# Reading side-chain swaps in a minibinder for YoeB

Target, the putative bacterial mRNA interferase YoeB: MMIETDKESEEYTFEYTKKYASDIVLHKKSGQKKLLDKIASFLEELSQHPITGTGQVEPLKGYSERNVYSRRIDKKHRLIYEVFEDKKRVALLSAYGHYDE

Starting binder, 84 residues: MKEKILELAKKAGGKPEEKSFAFVPPSKDSEELEVDLGDGYTLLYAKSKNSAIILVIKNGEVVEQANIQDEDYYEKIKNYLLSR

Computed backbone of the complex, before any changes:
Amino acid sequence: MMIETDKESEEYTFEYTKKYASDIVLHKKSGQKKLLDKIASFLEELSQHPITGTGQVEPLKGYSERNVYSRRIDKKHRLIYEVFEDKKRVALLSAYGHYDE
Amino acid sequence: MKEKILELAKKAGGKPEEKSFAFVPPSKDSEELEVDLGDGYTLLYAKSKNSAIILVIKNGEVVEQANIQDEDYYEKIKNYLLSR
């Protein structure tokens, strides 16, 4: 693929789901600046090394053959994402709650 | 691409504001734009070196979006906004 401004990066590309985008908008409206800062730091790590880093990274059960992981944002919230190694892509699935992890 | 999104937002009646939020890692090369379009609609644009997203949100729900890998992402968003 061609990049919009520069050569293709070695880093992972993000795909944003509707759920993730809605979660970020909700946190933004709720004034959760520190939470958003934590998520942004996770995105930096995900772009370089998606399955290692901060936030107690762990694979999620129940996702069959999908490579879905969780990182802890705080007591109430987790970042859930899926890694596609063959495409160097990370799909951001959600950033609100931790129900039925 | 930011300029095209800004023009589209103004054409849709919005008032653009440049803001930072958690769609891309923070860097000097990242661009983030939030536009209040009225009637509960918001347009969000975020771009970094290797990722971009355009969202239309209504009353806190994403009602349309495009990722950079969508071949027709600009036209998809444009058609939605101008026909809403």
């Amino acid at each position: 693929m061609m990049i919009e401004t520069d050569k293709e990066s070695e880093e992972y590309t993000f795909e944003y789901t509707k759920k993730y985008a809605s979660d970020i908008v909700l946190h933004k409206k709720s004034g959760q600046k520190k939470l958003l800062d934590k998520i942004a730091s996770f995105l930096e790590e995900l772009s370089q090394h998606p399955i290692t880093g901060t936030g107690q990274v762990e694979p999620l059960k129940g996702y069959s053959e999908r490579n879905v992981y969780s990182r802890r944002i705080d007591k109430k919230h987790r970042l859930i994402y899926e890694v596609f190694e063959d495409k160097k892509r990370v799909a951001l699935l959600s950033a609100y709650g931790h129900y039925d992890e | 691409m930011k300029e095209k999104i800004l023009e589209l937002a103004k054409k849709a009646g919005g008032k653009p504001e440049e803001k930072s939020f958690a769609f891309v890692p923070p860097s000097k090369d990242s661009e983030e734009l939030e536009v209040d379009l009225g009637d509960g609609y918001t347009l969000l644009y975020a771009k970094s070196k290797n990722s971009a997203i355009i969202l239309v949100i209504k009353n806190g729900e994403v009602v349309e979006q495009a990722n950079i890998q969508d071949e027709d992402y600009y036209e998809k968003i444009k058609n939605y906004l101008l026909s809403r």

The site runs along a target strand carrying Phe14 and Tyr16 and across neighbouring helices, from Lys18 to Glu44. All structures and binding changes here are a computer model's predictions, not observations. Each trial makes two swaps in the baseline, the best binder so far.

## Trial 1

Q: What do Gln65Arg, on a binder strand, and Ile68Leu, in a loop, do?

A: The variant scores level with the baseline and is set aside. Arg65 keeps glutamine's hydrogen bond to the backbone of target Tyr16 and also lies against target Thr17 and Lys18, to no net benefit. Neither residue at 68 makes lasting contact.

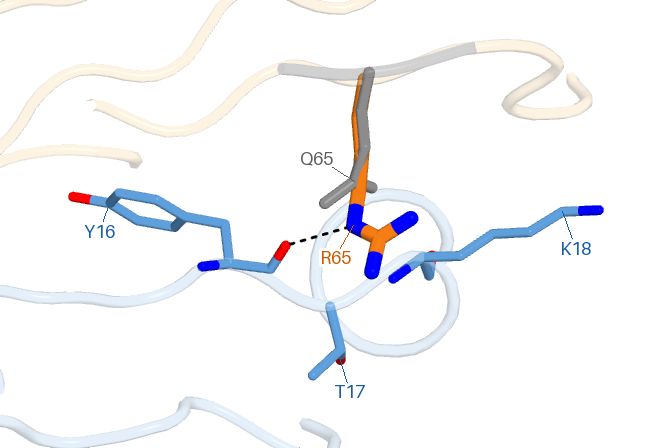
Gln65Arg beside Tyr16, Thr17 and Lys18, with the old side chain gray, the new one orange and target residues blue. In every panel, a dashed line is a polar contact in that particular model; the discussion ignores those that don't recur across predictions.

## Trial 2

Q: How do Phe21Leu, in a loop, and Ile57Val, on a strand, fare?

A: They score above the baseline and are both carried forward. Leu21 still rests on target Lys28, and Val57 on target Val25, so smaller hydrophobic groups seem sufficient. Binder Ala22 and Ser51 gain packing on target Ile24 and Tyr16, perhaps reflecting a closer fit.

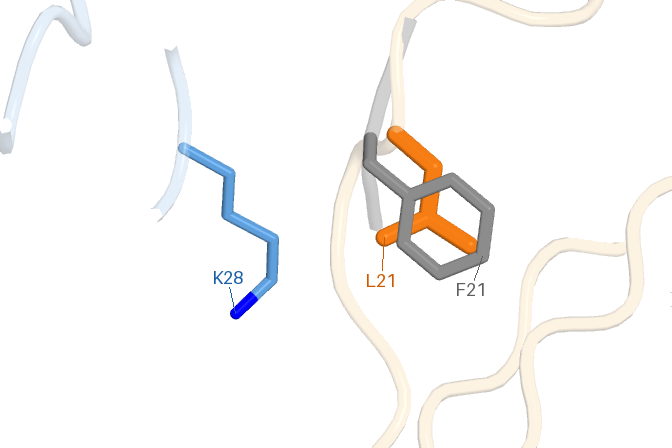
Phe21Leu beside target Lys28.

## Trial 3

Q: What follows from the strand swaps Glu34Ile and Ala52Asp?

A: The design scores below the baseline. Ile34 still touches target Lys28 but cannot form glutamate's salt bridge. Asp52 loses alanine's slight contact with target Tyr16, and binder Ser51 lets go of target Phe14. Either loss could contribute.

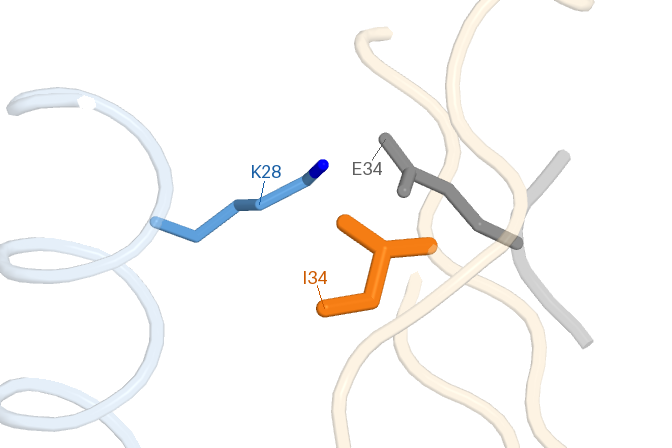
Glu34Ile beside target Lys28.

## Trial 4

Q: What happens with Ile53Leu and Leu55Met, on one strand?

A: This pair scores far below the baseline. Ile53 and Leu55 pack against target Tyr16 and Ala21 respectively, but the variant cannot be placed reliably on the target. Both swaps stay hydrophobic, which suggests that shape matters too.

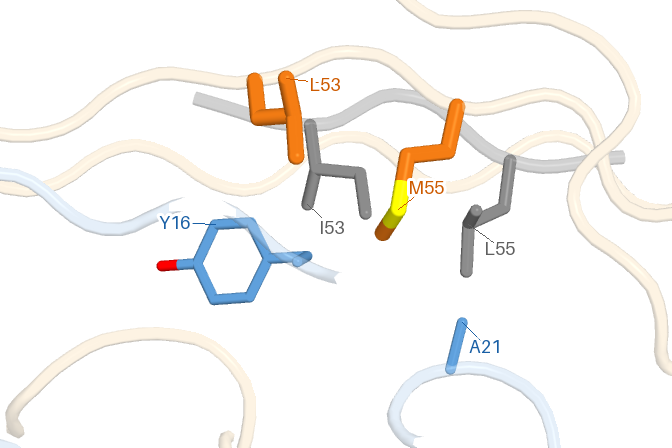
Leu55Met and Ile53Leu with target Tyr16 and Ala21.

## Trial 5

Q: Where do the strand swaps Glu34Gln and Val62Leu leave the design?

A: Far below the baseline. Glutamine lacks the charge that pairs Glu34 with target Lys28, and leucine lengthens the side chain facing target Ala21. No dependable binding arrangement emerges, so the cause stays uncertain.

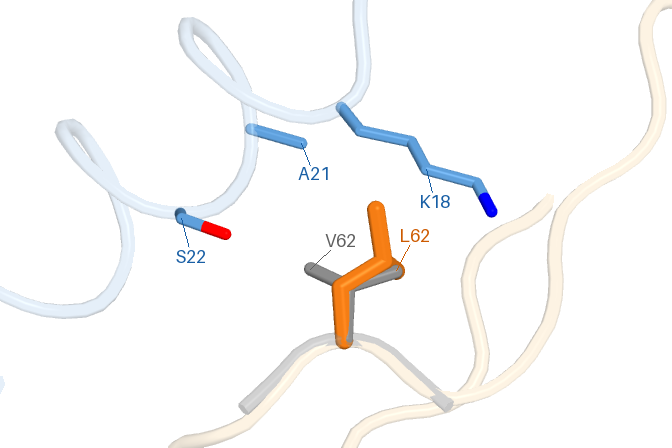
Val62Leu with target Lys18, Ala21 and Ser22.

## Trial 6

Q: How does Ile53Leu fare alongside the loop swap Gln69Glu?

A: The variant scores below the baseline. Leu53 still packs on target Tyr16, and Glu69 trades a glancing touch on target Thr13 for a salt bridge with target Arg89. The contacts do not explain the drop. Since Leu53 permits a defined complex here, trial 4's collapse probably involves Met55.

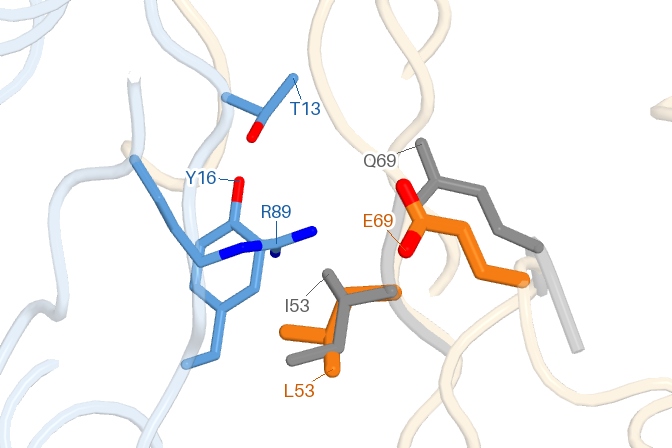
Ile53Leu and Gln69Glu with target Thr13, Tyr16 and Arg89.

## Trial 7

Q: What comes of Ala22Met and Val24Ser, in the same loop?

A: The score falls far below the baseline's. Ala22 has a backbone hydrogen bond to target Tyr20 and nestles against target Ile24, Leu36 and Ile39, while Val24 grazes target Tyr16 and Leu43. The variant's placement is uncertain. Flexible methionine or polar serine may unsettle this loop.

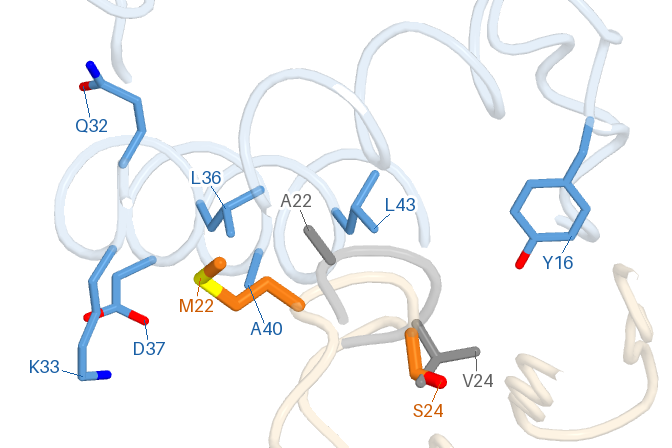
Ala22Met and Val24Ser laid onto the earlier design's pose, near target Tyr16, Leu36, Ala40 and Leu43.

## Trial 8

Q: What about Ala22Phe in that loop, with Gln65Leu on a strand?

A: This design scores above the baseline and replaces it. Phe22 packs on target Lys28 and Leu36, giving up alanine's other contacts; its flat ring plausibly suits lysine's hydrocarbon stem and the leucine. Leu65 cannot make glutamine's hydrogen bond and only skims the target, but binder Asn67 now bonds to the same target Tyr16 backbone. Neither swap can take sole credit.

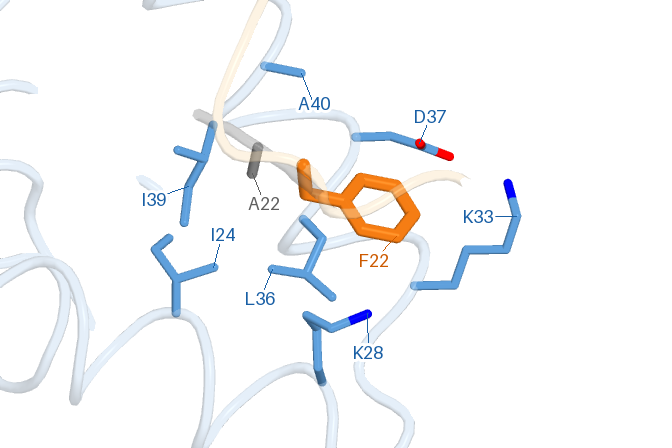
Ala22Phe among target residues including Ile24, Lys28, Leu36 and Ile39.

## Trial 9

Q: What do the strand swaps Leu33Ile and Ile53Val do?

A: They score about even with the baseline, which stands. Position 33 has no lasting target contact either way. Val53 keeps the packing on target Tyr16, so a shorter side chain with the same branching near the backbone appears adequate.

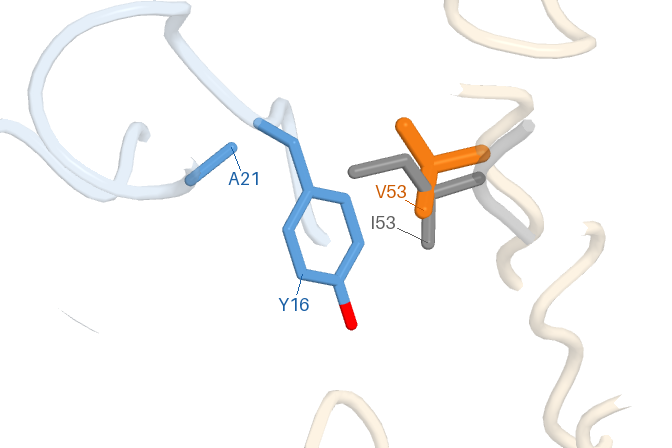
Ile53Val with target Tyr16 and Ala21.

## Trial 10

Q: How do Glu64Asp, on a strand, and Ile68Lys, in a loop, compare?

A: The score is essentially unchanged, and neither swap is kept. Neither position engages the target steadily before or after, which probably explains why even a new charge is tolerated.

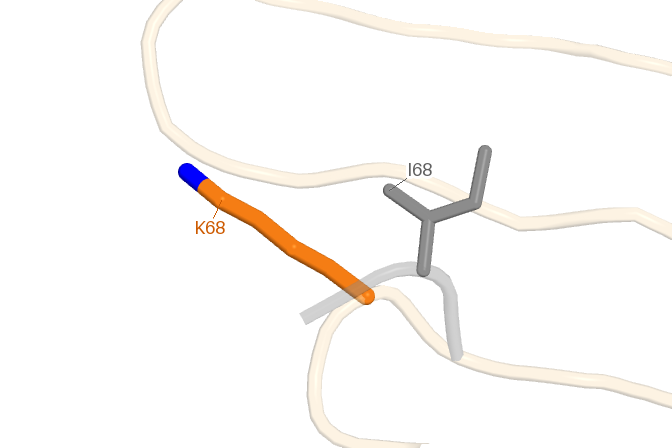
Ile68Lys, with no target residue close enough to draw.

## Trial 11

Q: What results from Glu34Asp, on a strand, and Asn50His, in a loop?

A: The pair scores far below the baseline. The shorter Asp34 loses a faint contact with target Lys28. His50 exchanges a backbone hydrogen bond to target Thr13 for bonds and packing with target Glu11, Phe14 and Ser47, while binder Ser51 loses its bond to that Phe14's backbone. The new contacts may come at the cost of a better loop arrangement.

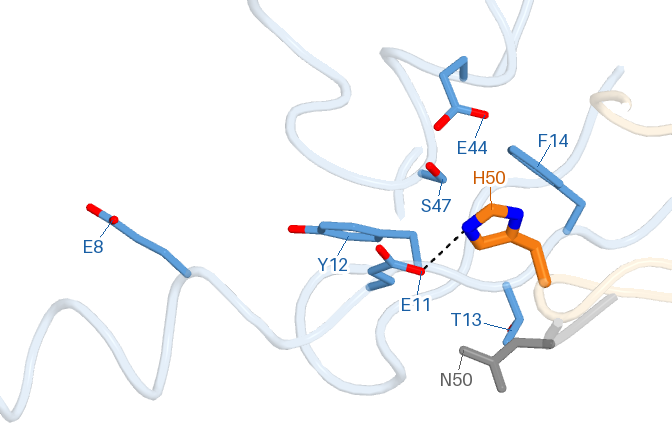
Asn50His near target Glu11, Thr13, Phe14 and Ser47.

## Trial 12

Q: How do Phe22Leu, in a loop, and Leu65Tyr, on a strand, fare?

A: They score below the baseline. Leu22 loses the ring's packing on target Lys28 and only brushes target Leu36 and Asp37. Tyr65 settles against target Lys18, but binder Phe23 loses its packing on target Tyr16. Thinner hydrophobic cover is a plausible cause.

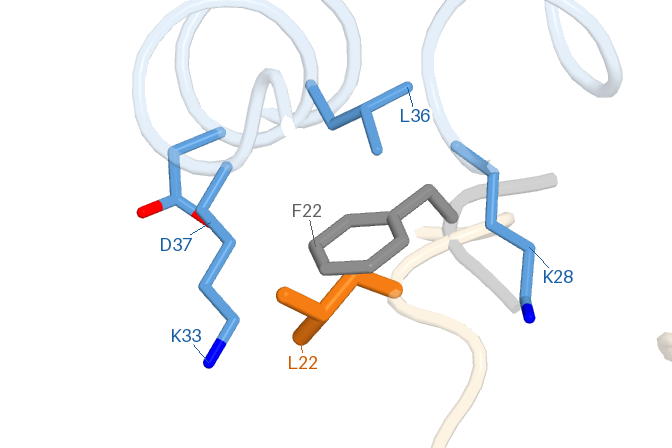
Phe22Leu with target Lys28, Lys33, Leu36 and Asp37.

## Trial 13

Q: What is the effect of the adjacent loop swaps Leu21Ala and Phe22Trp?

A: The result scores below the baseline. Ala21 on the binder loses leucine's light touch on target Ile24 and Lys28. Trp22 packs on both but leaves target Leu36, so the larger ring may fit less well, though the alanine could also be responsible.

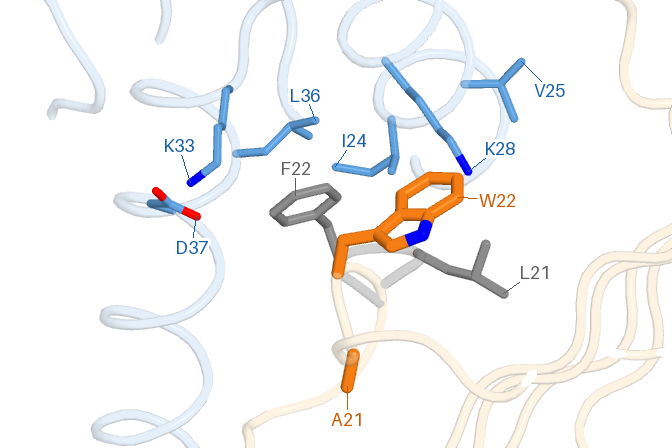
Phe22Trp and Leu21Ala near target Ile24, Lys28 and Leu36.

## Trial 14

Q: What happens with Ala12Leu, in a helix, and Pro26Lys, in a loop?

A: The variant scores above the baseline, and both swaps are kept. Pro26 has no steady contact in the outgoing baseline, whereas the long Lys26 lies against target Ala40 and Ser41. Binder Pro25 regains packing on target Phe14, and binder Gln69 packs on target Glu15 and Arg89. Position 12 stays off the interface, though Leu12 could help through the fold.

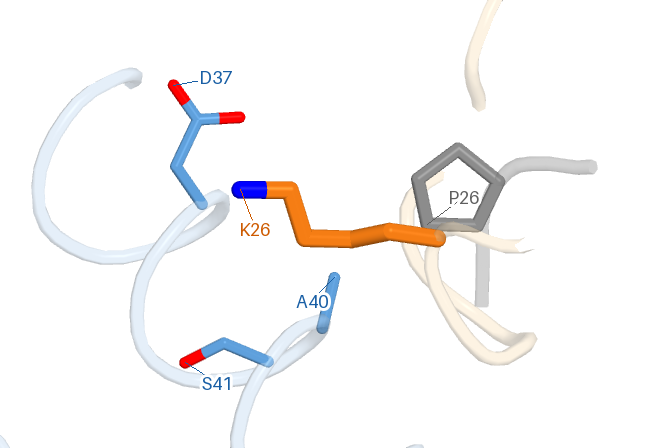
Pro26Lys with target Asp37, Ala40 and Ser41.

## Trial 15

Q: Where do Ser27Lys, in a loop, and Val62His, on a strand, land?

A: Below the baseline. Ser27 just grazes target Glu44; Lys27 packs against it and forms a salt bridge with target Glu11. His62, however, keeps only target Lys18, losing valine's packing on target Ala21 and Ser22. That loss may outweigh the new charge pair.

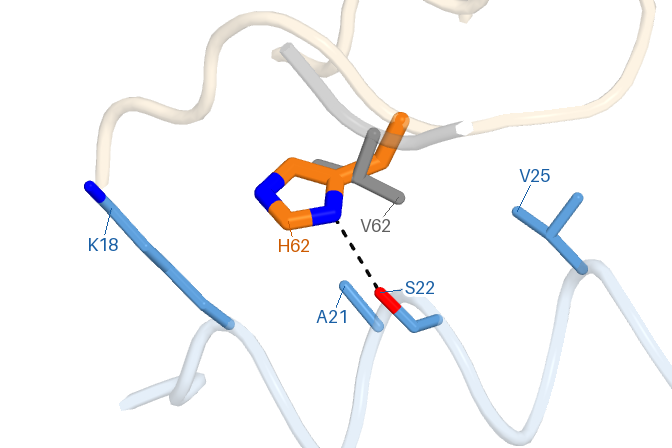
Val62His with target Lys18, Ala21, Ser22 and Val25.

## Trial 16

Q: What do the strand swaps Leu44His and Val57Ser bring?

A: A score below the baseline's. His44, like leucine, only skims target Val25, and now target Lys28 too. Small, polar Ser57 loses valine's packing on that Val25, a likely cost, even though binder Glu34 regains its salt bridge with Lys28.

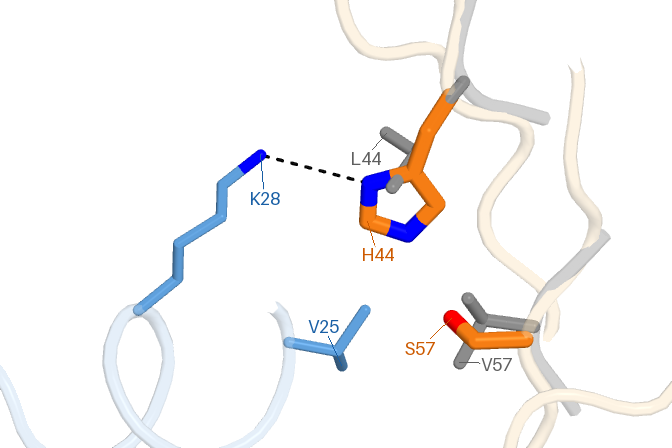
Val57Ser and Leu44His with target Val25 and Lys28.

## Trial 17

Q: How does the design respond to Asn50Gln, in a loop, and Val62Tyr, on a strand?

A: It scores far below the baseline. Gln50 rests on target Glu11, giving up asparagine's packing on target Glu8 and the backbone hydrogen bond to target Thr13. Tyr62 keeps target Lys18 and Ser22 but loses target Ala21. Both larger residues may disturb a close fit.

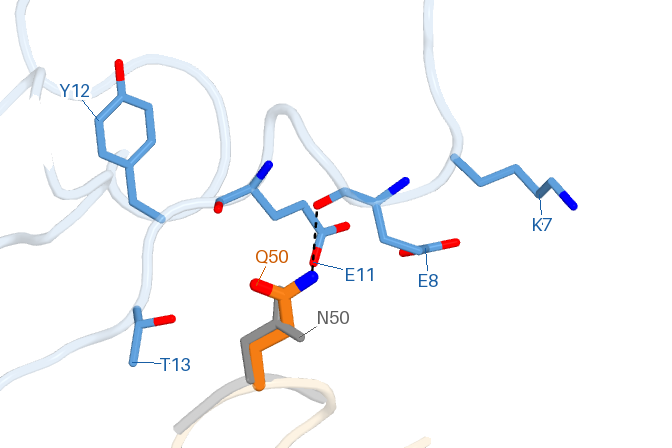
Asn50Gln near target Glu8, Glu11 and Thr13.

## Trial 18

Q: What do Leu33Ile and Ile53Val do on the current baseline?

A: They again score about level and are not adopted. Position 33 remains out of steady contact, and Val53 preserves the packing on target Tyr16. Gains and losses elsewhere appear to balance.

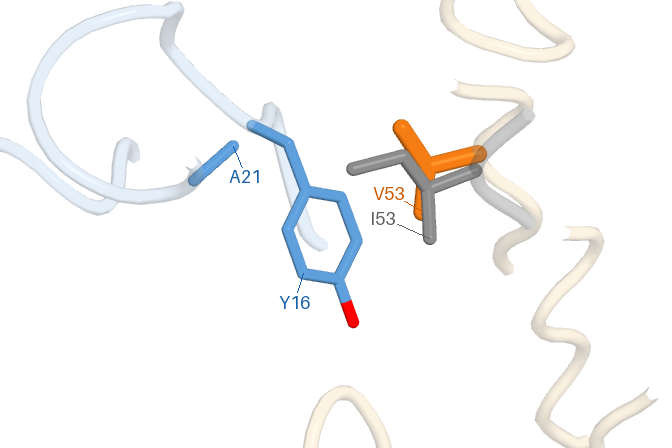
Ile53Val beside target Tyr16 and Ala21.

## The best design

The best design is that of trial 14, which carries Ala12Leu, Phe21Leu, Ala22Phe, Pro26Lys, Ile57Val and Gln65Leu. It scores far above the start, and its interface is predicted with confidence.

Final sequence: MKEKILELAKKLGGKPEEKSLFFVPKSKDSEELEVDLGDGYTLLYAKSKNSAIILVVKNGEVVELANIQDEDYYEKIKNYLLSR

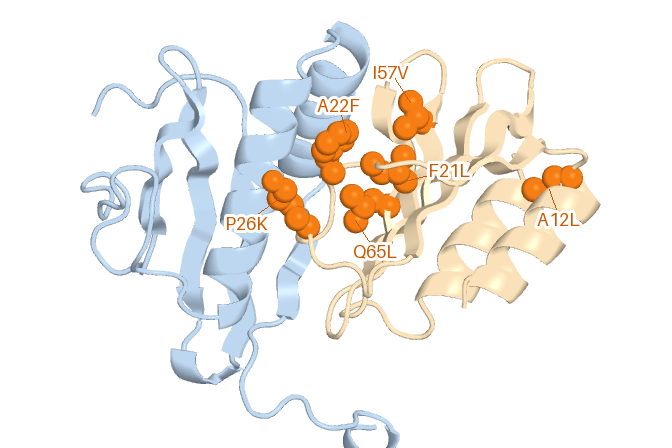
The final complex, with the target pale blue, the binder pale orange and side chains that differ from the start as orange spheres.

## What this target wants

The predictions favor a binder loop that covers the target's hydrophobic surface: Phe22 on target Lys28 and Leu36, Phe23 on target Tyr16, Ala21 and Ile24, and Pro25 on target Phe14, Leu43 and Glu44. Beside them, the long Lys26 reaches target Ala40 and Ser41.

On the binder's strands, they favor compact, branched hydrophobic residues: isoleucine or valine at 53 for target Tyr16, valine at 57 for target Val25, and valine at 62 for target Lys18, Ala21 and Ser22. Polar residues secure the target's strand, with binder Asn50 bonding through its backbone to Thr13, and Ser51, Asn67 and Gln69 bonding to the backbone of target Phe14 or Tyr16. Binder positions 33, 64 and 68 tolerate the swaps tried.

Since every swap comes paired, the cautions are inferences. The predictions argue against enlarging binder residues 50 or 62, putting serine at 57, or replacing Glu34 or Leu55, and against methionine, leucine or tryptophan at 22. A new salt bridge does not guarantee stronger predicted binding, especially when packing or backbone hydrogen bonds are lost along the way.